Changing a minibinder against a FadR family regulator

The target is a DNA-binding FadR family transcriptional regulator from Streptomycetaceae.

Target sequence: MQQLGQMIVAGELGAERPLVPEEIGQRFEVSRTVVRESLRVLEAKGLVSARPNVGTRVRPVGDWNLLDPDIIEWRACGPQREDQRRELFELRWAFEPLAARLAAGHGREDVQQRMVDMVEIMGQAVAHHDAITYARADAELHALLLHAGGNRMLEHLAVIVASALHVSGGQVTGCDRPSEAALGLHARVVEALGAGDGTAAEAAMRALLTVHPEAEHMVPAPREH

Starting binder sequence: MYDEEEYVRRLKEAMKLNKDYKEELRRLYESGEGGLTKEDIRRMYREFVNKVWEELDEWMRSQ

The predicted pose of the binder on its target:
């Protein structure tokens, strides 16, 4: 299923003709039952449609469930990678600063302590040049932030943000790299939350996002520093 | 640019100062001394944290 989905998303299968289950079974050396189940899963994600006498066809990208973690992963590995990176950043730009403001208002000590723990892990990762550990802790921090605000719709977005940051862990983005400047910006978000300062938390989160290259199109040119 | 190792050292010191002060404020609140409200404690923490970060920002600007 994973290789099939990745090839479809990359435009390597089904672009010009319907998918043939027997050919898929032979290509991937899997049973007819496994192929049928894989296609059923891909249909549920919006990638394909199966119709009697027409066959299984790849759907237009507009029909795909683009927030599905599998589709996010497959797009990260193919020609849509840069488009997806921009699209996900634009979503984060819109709601993560709000999530930080809301989180400061809720004062959940257990969630705040977990965020502090993530920043400490990130600090150790910077010291040891451990990009993988840094990326994992960063993703967990952002997911915790979305859980902390008391907005159930934002909580549902936490999985999407975590998935997007996880697949980016092997691909460097400005804020997601182990760097001292990024570490400081994460610490400032978490400490503003601990202070219950929603304005400061929102501003710190926006500053954190602003160091991303994708932010060039989201803000006016800043004063020179 | 600034010295990244010195930045990390100063950052860790700032974070430790803030953590230790938060714990001190927790103990003060639990003691009941001075009749401090939770709002008082949060304001005091916010003021302290802002000063700590401003000192780091000033150092960075001097580099």
């Amino acid at each position: 299923m994973q290789q099939l989905g990745q090839m479809i998303v990359a435009g390597e299968l089904g672009a010009e003709r319907p998918l043939v289950p027997e050919e898929i079974g032979q290509r991937f050396e899997v049973s007819r039952t496994v192929v049928r189940e894989s296609l059923r899963v891909l249909e549920a994600k919006g990638l394909v449609s199966a119709r009697p006498n027409v066959g299984t066809r790849v759907r237009p990208v507009g029909d795909w469930n683009l927030l599905d973690p599998d589709i996010i992963e497959w797009r990260a590995c193919g020609p849509q990678r840069e488009d997806q990176r921009r699209e996900l950043f634009e979503l984060r730009w819109a709601f993560e600063p709000l999530a930080a403001r809301l989180a400061a208002g809720h004062g959940r000590e257990d969630v705040q302590q977990r965020m502090v723990d993530m920043v400490e892990i990130m600090g150790q990762a910077v010291a040891h040049h451990d990009a993988i550990t840094y990326a994992r802790a960063d993703a967990e921090l952002h997911a915790l932030l979305l859980h902390a605000g008391g907005n159930r719709m934002l909580e549902h977005l936490a999985v999407i943000v975590a998935s997007a940051l996880h697949v980016s862990g092997g691909q460097v983005t400005g804020c997601d790299r182990p760097s001292e400047a990024a570490l400081g910006l994460h610490a400032r978000v978490v400490e503003a939350l601990g202070a219950g300062d929603g304005t400061a938390a929102e501003a710190a989160m926006r500053a954190l996002l602003t160091v991303h290259p994708e932010a060039e199109h989201m803000v006016p040119a800043p004063r020179e520093h | 640019m600034y010295d990244e190792e010195e930045y990390v050292r100063r950052l860790k010191e700032a974070m430790k100062l803030n953590k230790d002060y938060k714990e001190e404020l927790r103990r003060l609140y639990e003691s009941g001394e001075g009749g401090l409200t939770k709002e008082d404690i949060r304001r005091m923490y916010r003021e302290f944290v802002n000063k700590v970060w401003e000192e780091l920002d000033e150092w960075m600007r001097s580099q």

All structures and binding outcomes here come from computational prediction, not from measurement.

1. Q: Binder Y7, in helix 1, lies against target E180 and A181 and hydrogen bonds to the E180 backbone. Binder V49, in helix 2, grazes target E191. What follows from Y to H at position 7 with V to N at position 49? A: The variant is predicted to bind worse than the starting design, which remains the incumbent. It cannot be placed reliably on the target. Histidine may fall short of tyrosine's backbone partner, and asparagine tends to suit helices poorly, but either change could be responsible.

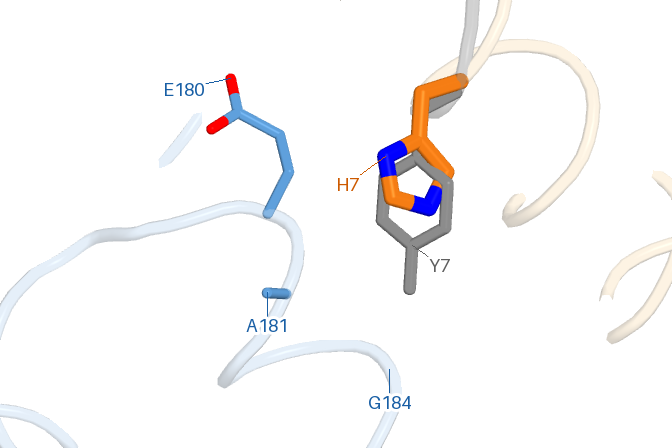
Y to H at position 7, overlaid on the earlier pose near target E180, A181 and G184, with the old side chain gray, the new one orange and target residues blue. Here and below, any dashes link polar atoms that lie close in one sampled model; only those that persist from model to model count as bonds in the text.

2. Q: Binder M15, in helix 1, rests on target A187. How does M to T at position 15 fare? A: It is predicted to weaken binding and is dropped. No dependable pose emerges. A small target residue like alanine leaves room for a long, flexible side chain, and short, branched threonine probably cannot fill it.

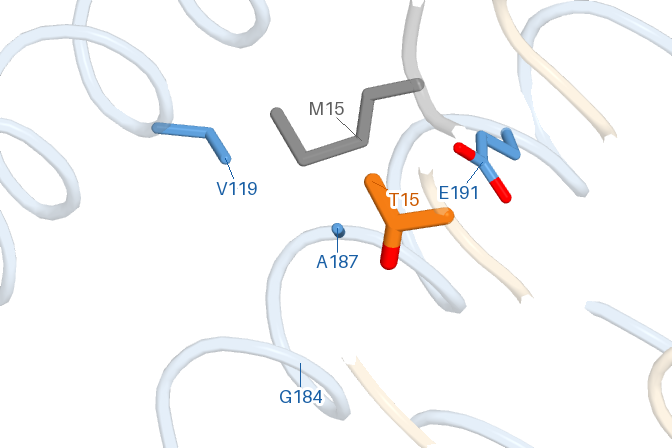
M to T at position 15, with target V119, G184, A187 and E191.

3. Q: Binder Y7 contacts target E180 and A181, while binder K19, further along helix 1, brushes target E120. What do Y to R at position 7 and K to Y at position 19 do together? A: The calculation disfavors the pair, and the incumbent stays. The binding mode is uncertain. Both replacements tried for Y7 have accompanied a loss, hinting that its ring and hydroxyl matter, but neither was tested alone.

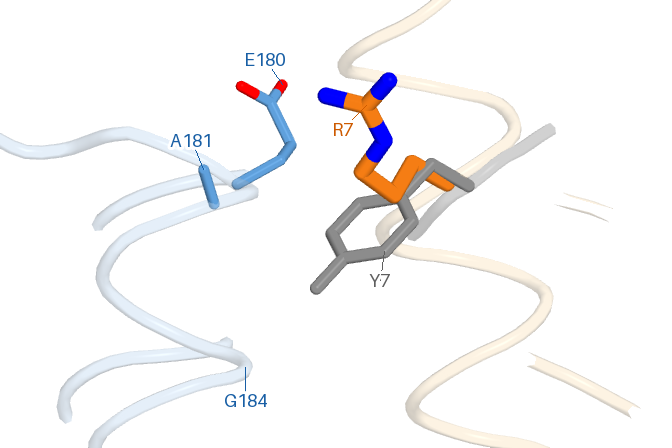
Y to R at position 7, overlaid on the earlier pose, with target E180, A181 and G184.

4. Q: Binder V49 makes only glancing contact with target E191. What is the effect of V to Y at position 49? A: The change is expected to reduce affinity and is set aside. The model finds no convincing placement. Tyrosine may be too bulky here, although so faint an original contact explains little.

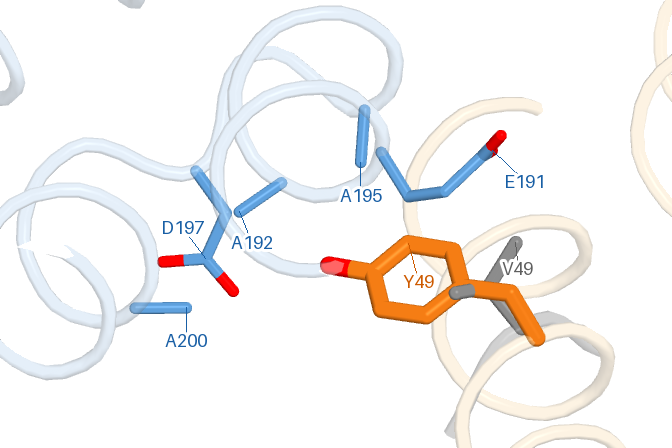
V to Y at position 49, with target E191, A192, A195, D197 and A200.

5. Q: Binder R46, in helix 2, leans on D197 in a target loop. What comes of R to Q at position 46? A: Predicted binding is worse, so arginine stays. The variant has no trustworthy pose. Glutamine removes a positive charge beside an aspartate, which plausibly costs a useful attraction.

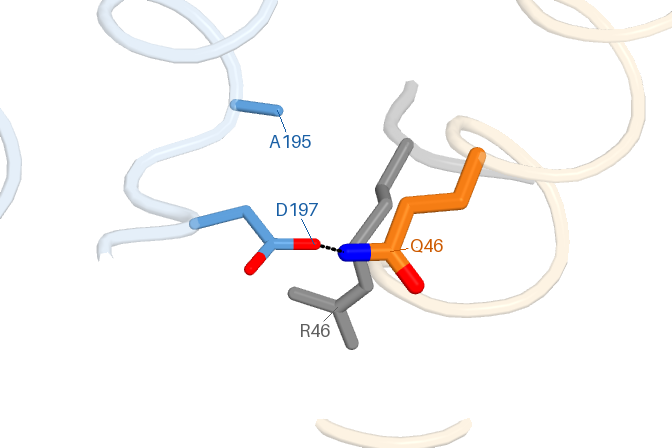
R to Q at position 46, with target A195 and D197.

6. Q: In helix 2, binder W53 covers target A187, R188 and E191 and hydrogen bonds to E191, while binder D57 forms a salt bridge with R188. How do W to N at position 53 and D to E at position 57 fare? A: They are predicted to destabilize the complex and are discarded. The binder's position is left unresolved. Losing the broad aromatic surface seems the likelier cause, since glutamate keeps the negative charge, but the effects are not separated.

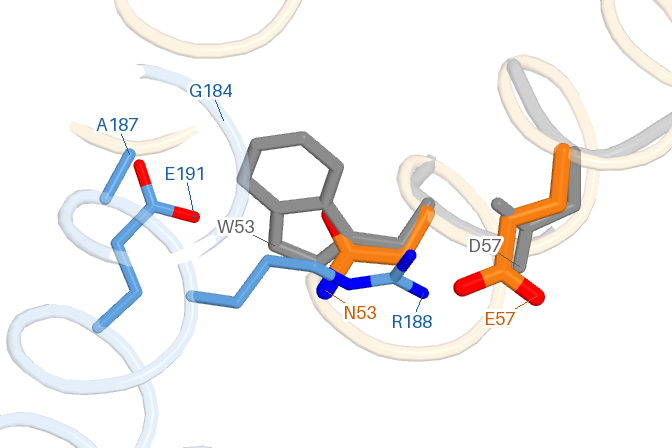
W to N at position 53 and D to E at position 57, overlaid on the earlier pose, with target G184, A187, R188 and E191.

7. Q: Binder K12, in helix 1, skims target G123 and A127, and binder R46 contacts target D197. What follows from K to M at position 12 with R to K at position 46? A: This variant is predicted to bind far better and becomes the incumbent. M12 settles against target E120 and G123, while K46 contacts A195 and forms a salt bridge with D197. Binder V8 gains contact with target L183, and binder Y45 hydrogen bonds to target E191 as W53 ceases to. Methionine probably suits the flat surface around a glycine better than a charged lysine does, though the credit belongs to the pair.

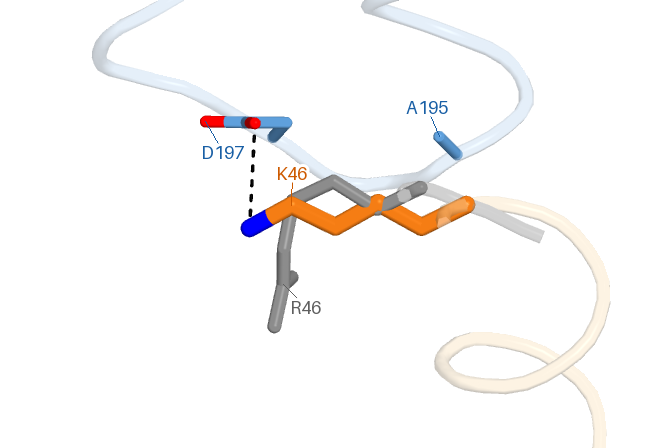
R to K at position 46, with target A195 and D197.

8. Q: Binder M12 lies against target E120 and G123, and binder W53 against A187, R188 and E191. What do M to F at position 12 and W to F at position 53 do together? A: Predicted affinity is about the same, and the incumbent is kept. The pose shifts, however. F12 has no lasting target contact, F53 moves to target M118, R136, A137 and E140, and binder V8, L11 and M15 lose their contacts with target L183, G184 and A187, respectively. A rigid ring may fit position 12 poorly in the earlier arrangement. Similar outcomes can conceal different interfaces.

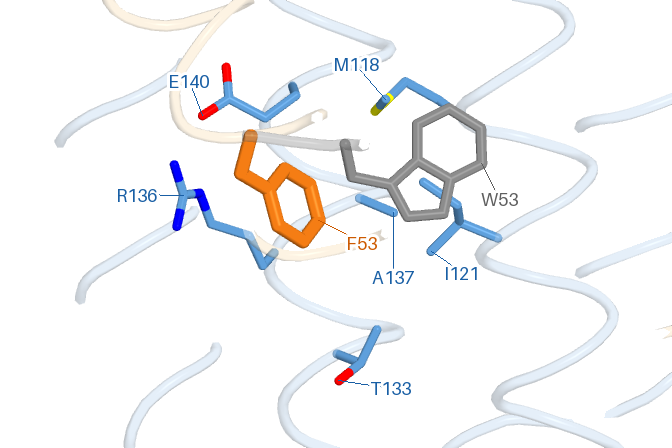
W to F at position 53, with the old binder overlaid on the new pose, near target M118, I121, T133, R136, A137 and E140.

9. Q: Binder E4, early in helix 1, sits against the like-charged target E180, and binder W53 spans target A187, R188 and E191. What comes of E to T at position 4 with W to F at position 53? A: The pair is expected to enhance affinity and is carried forward. T4 hydrogen bonds to E180 and touches target V126, while F53 keeps tryptophan's partners. Helix 1 adjusts: Y7 regains its bond to the E180 backbone, V8 trades target L183 for G123, L11 trades G184 for A187, and K19 loses a salt bridge with E120. Replacing charge repulsion with a hydrogen bond is a plausible reason for the gain, although T4 is not tested alone.

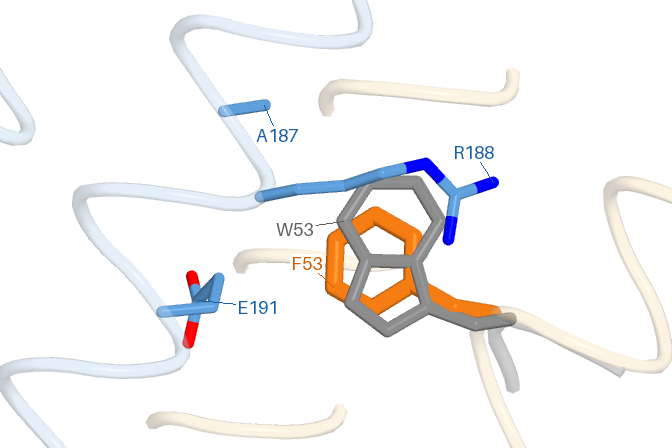
W to F at position 53, with target A187, R188 and E191.

10. Q: Binder K19 now hydrogen bonds to target Q113. How does K to E at position 19 fare? A: It is predicted to weaken binding greatly and is rejected. E19 ends up close to target E109 and E191. Repulsion among these carboxylates is the likely cause.

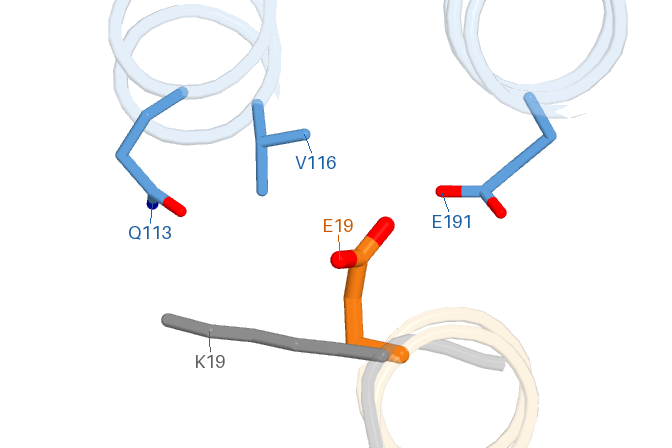
K to E at position 19, with target Q113, V116 and E191.

11. Q: Binder K46 forms a salt bridge with target D197, and binder F53 covers target A187, R188 and E191. What follows from K to R at position 46 with F to W at position 53? A: The calculation finds little to choose between variant and incumbent, so the incumbent stays. R46 keeps the salt bridge and adds a hydrogen bond to the backbone of target G196. W53 covers the same patch, while binder K22 loses a salt bridge with target E109. Restoring both starting residues costs little, which suggests, without proving, that positions 12 and 4 drove the earlier gains.

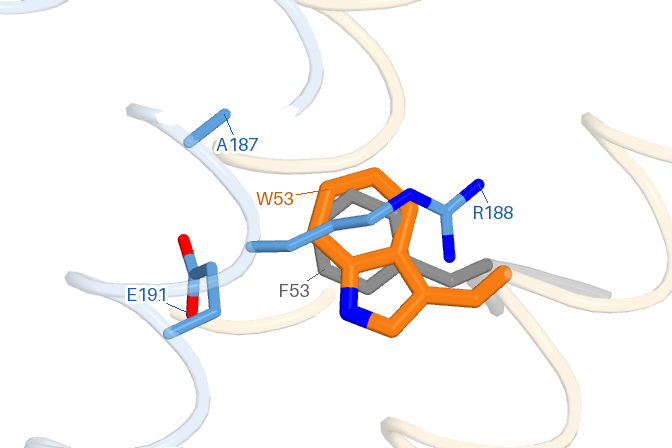
F to W at position 53, with target A187, R188 and E191.

12. Q: Binder N50, in helix 2, has no persistent contact with the target. What is the effect of N to R at position 50? A: The change is predicted to strengthen binding, giving a new incumbent. R50 makes no persistent contact either, and binder K46 loses its salt bridge with target D197, so contacts do not explain the gain. Arginine may steady the helix or add long-range attraction to this acidic surface.

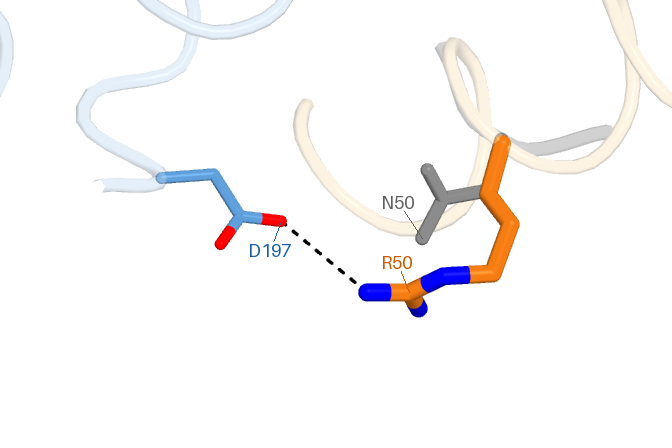
N to R at position 50, with target D197.

13. Q: Binder R10, in helix 1, makes no lasting contact with the target. What comes of R to E at position 10? A: The variant is predicted to bind far worse and is dropped. It adopts a different pose, with E10 also lacking a regular partner. Direct contacts offer no explanation. The charge reversal might disturb the binder's own helix or make it too negative for this site.

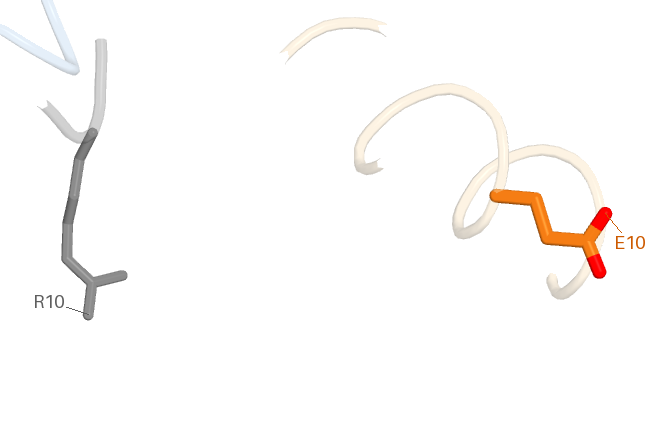
R to E at position 10, with the old binder overlaid on the new pose and no target residue near enough to draw.

14. Q: In helix 1, binder K19 now only brushes target Q113, and binder D20 has no regular target partner. What do K to R at position 19 and D to E at position 20 do together? A: Expected affinity is essentially unchanged, and neither change is kept. R19 lies against target V116 and forms a salt bridge with E120, while binder E20 stays unengaged. Binder V8 gains target V126, but F53 loses A187. Both changes preserve charge, which may matter more at position 19 than any particular contact.

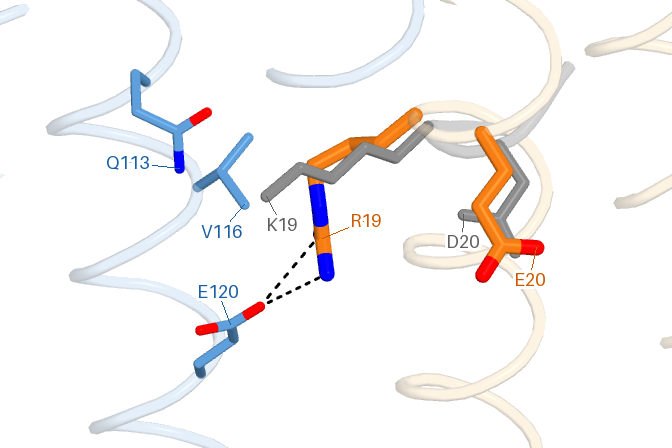
K to R at position 19 and D to E at position 20, with target Q113, V116 and E120.

15. Q: Binder M15 now nestles against target V116, V119 and E191, while binder L56, in helix 2, has no sustained target contact. How do M to A at position 15 and L to Q at position 56 fare? A: They are predicted to destabilize the complex severely, and the incumbent stands. No reliable pose is found. Alanine would leave a gap beside the valines, consistent with round 2, though glutamine could also loosen the binder's own fold.

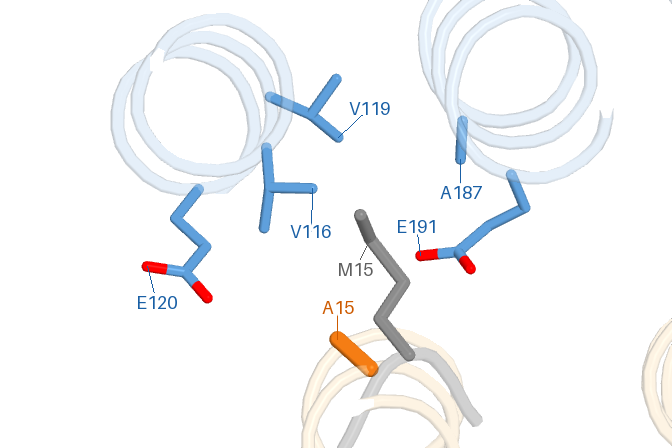
M to A at position 15, overlaid on the earlier pose, with target V116, V119, E120, A187 and E191.

16. Q: In helix 1, binder V8 sits against target G123, and binder K22 hydrogen bonds to the backbone of target G194. What follows from V to H at position 8 with K to E at position 22? A: The calculation strongly disfavors the pair, which is discarded. Where the variant would sit is unclear. Histidine may crowd the close approach to glycine, while glutamate cannot donate lysine's hydrogen bond and adds negative charge. Either could account for the loss.

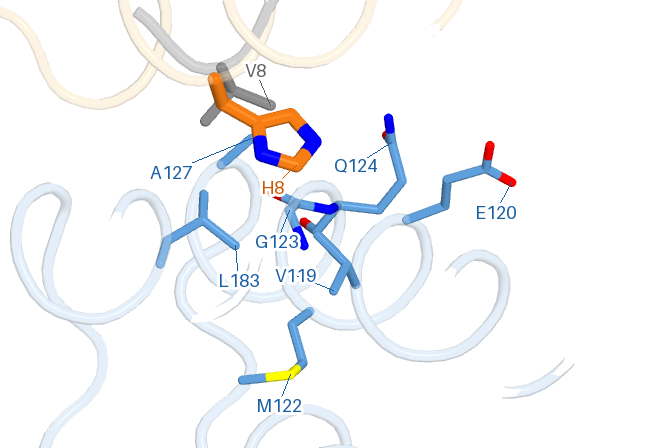
V to H at position 8, overlaid on the earlier pose, with target V119, E120, M122, G123, Q124, A127 and L183.

17. Q: Binder Y2, in the N-terminal loop, hydrogen bonds to target E180, and binder D57 forms a salt bridge with target R188. What comes of Y to M at position 2 with D to S at position 57? A: The changes are expected to reduce affinity sharply and are not kept. The pose shifts, M2 merely grazes E180, and S57 has no lasting partner. Losing polar anchors at both ends of the chain probably explains this, though their shares are unknown.

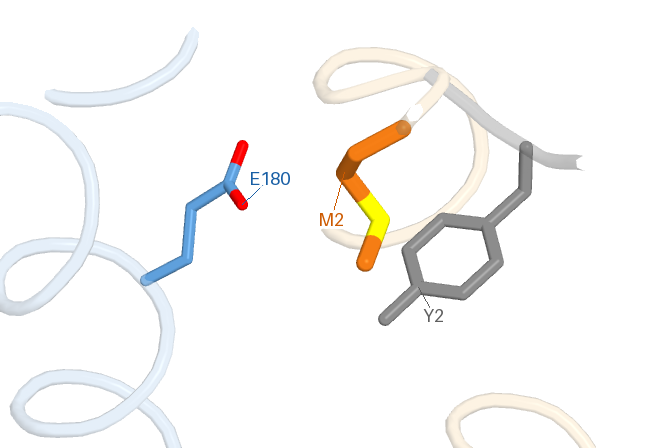
Y to M at position 2, with target E180.

The best design is the incumbent from round 12, predicted to bind far better than the start through a confidently modelled interface. It carries E to T at position 4, K to M at position 12, R to K at position 46, N to R at position 50 and W to F at position 53.

Final binder sequence: MYDTEEYVRRLMEAMKLNKDYKEELRRLYESGEGGLTKEDIRRMYKEFVRKVFEELDEWMRSQ

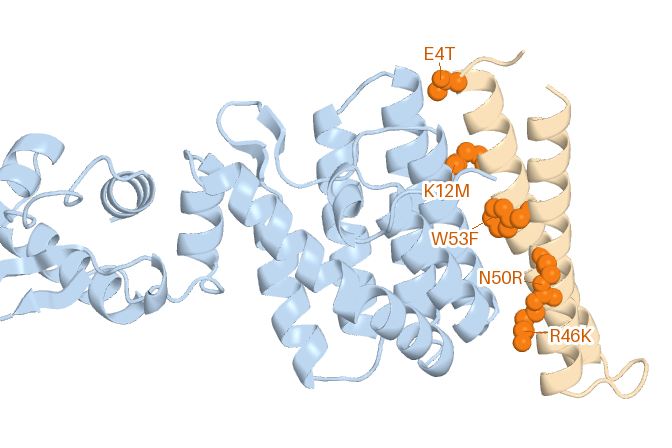
The whole final complex, with the target pale blue, the binder pale orange and side chains that differ from the start as orange spheres.

Against this target, the predictions favor a nonpolar center with polar anchors around it. In binder helix 1, V8 and M12 meet target G123 and E120, L11 meets L183 and A187, and the long M15 reaches V116 and V119. In helix 2, an aromatic residue at position 53, apparently either F or W, covers target A187, R188 and E191, while Y45 rests on A195.

Around that center, the favored design offers hydrogen bonds to target E180 from binder Y2, T4 and Y7, to E191 from N18, and to the G194 backbone from K22. Binder D57 supplies a negative partner for target R188. Positive side chains are favored at binder position 46, beside target D197, and at 19, as well as at 10 and 50, which have no stable contact.

The predictions argue against glutamate at binder positions 10 and 19, a short side chain at 15, tyrosine at 49 and neutral glutamine at 46. On the weaker evidence of paired changes, they also discourage glutamate at 4 or 22, histidine at 8, and giving up Y2, Y7, the ring at 53 or the charge at 57.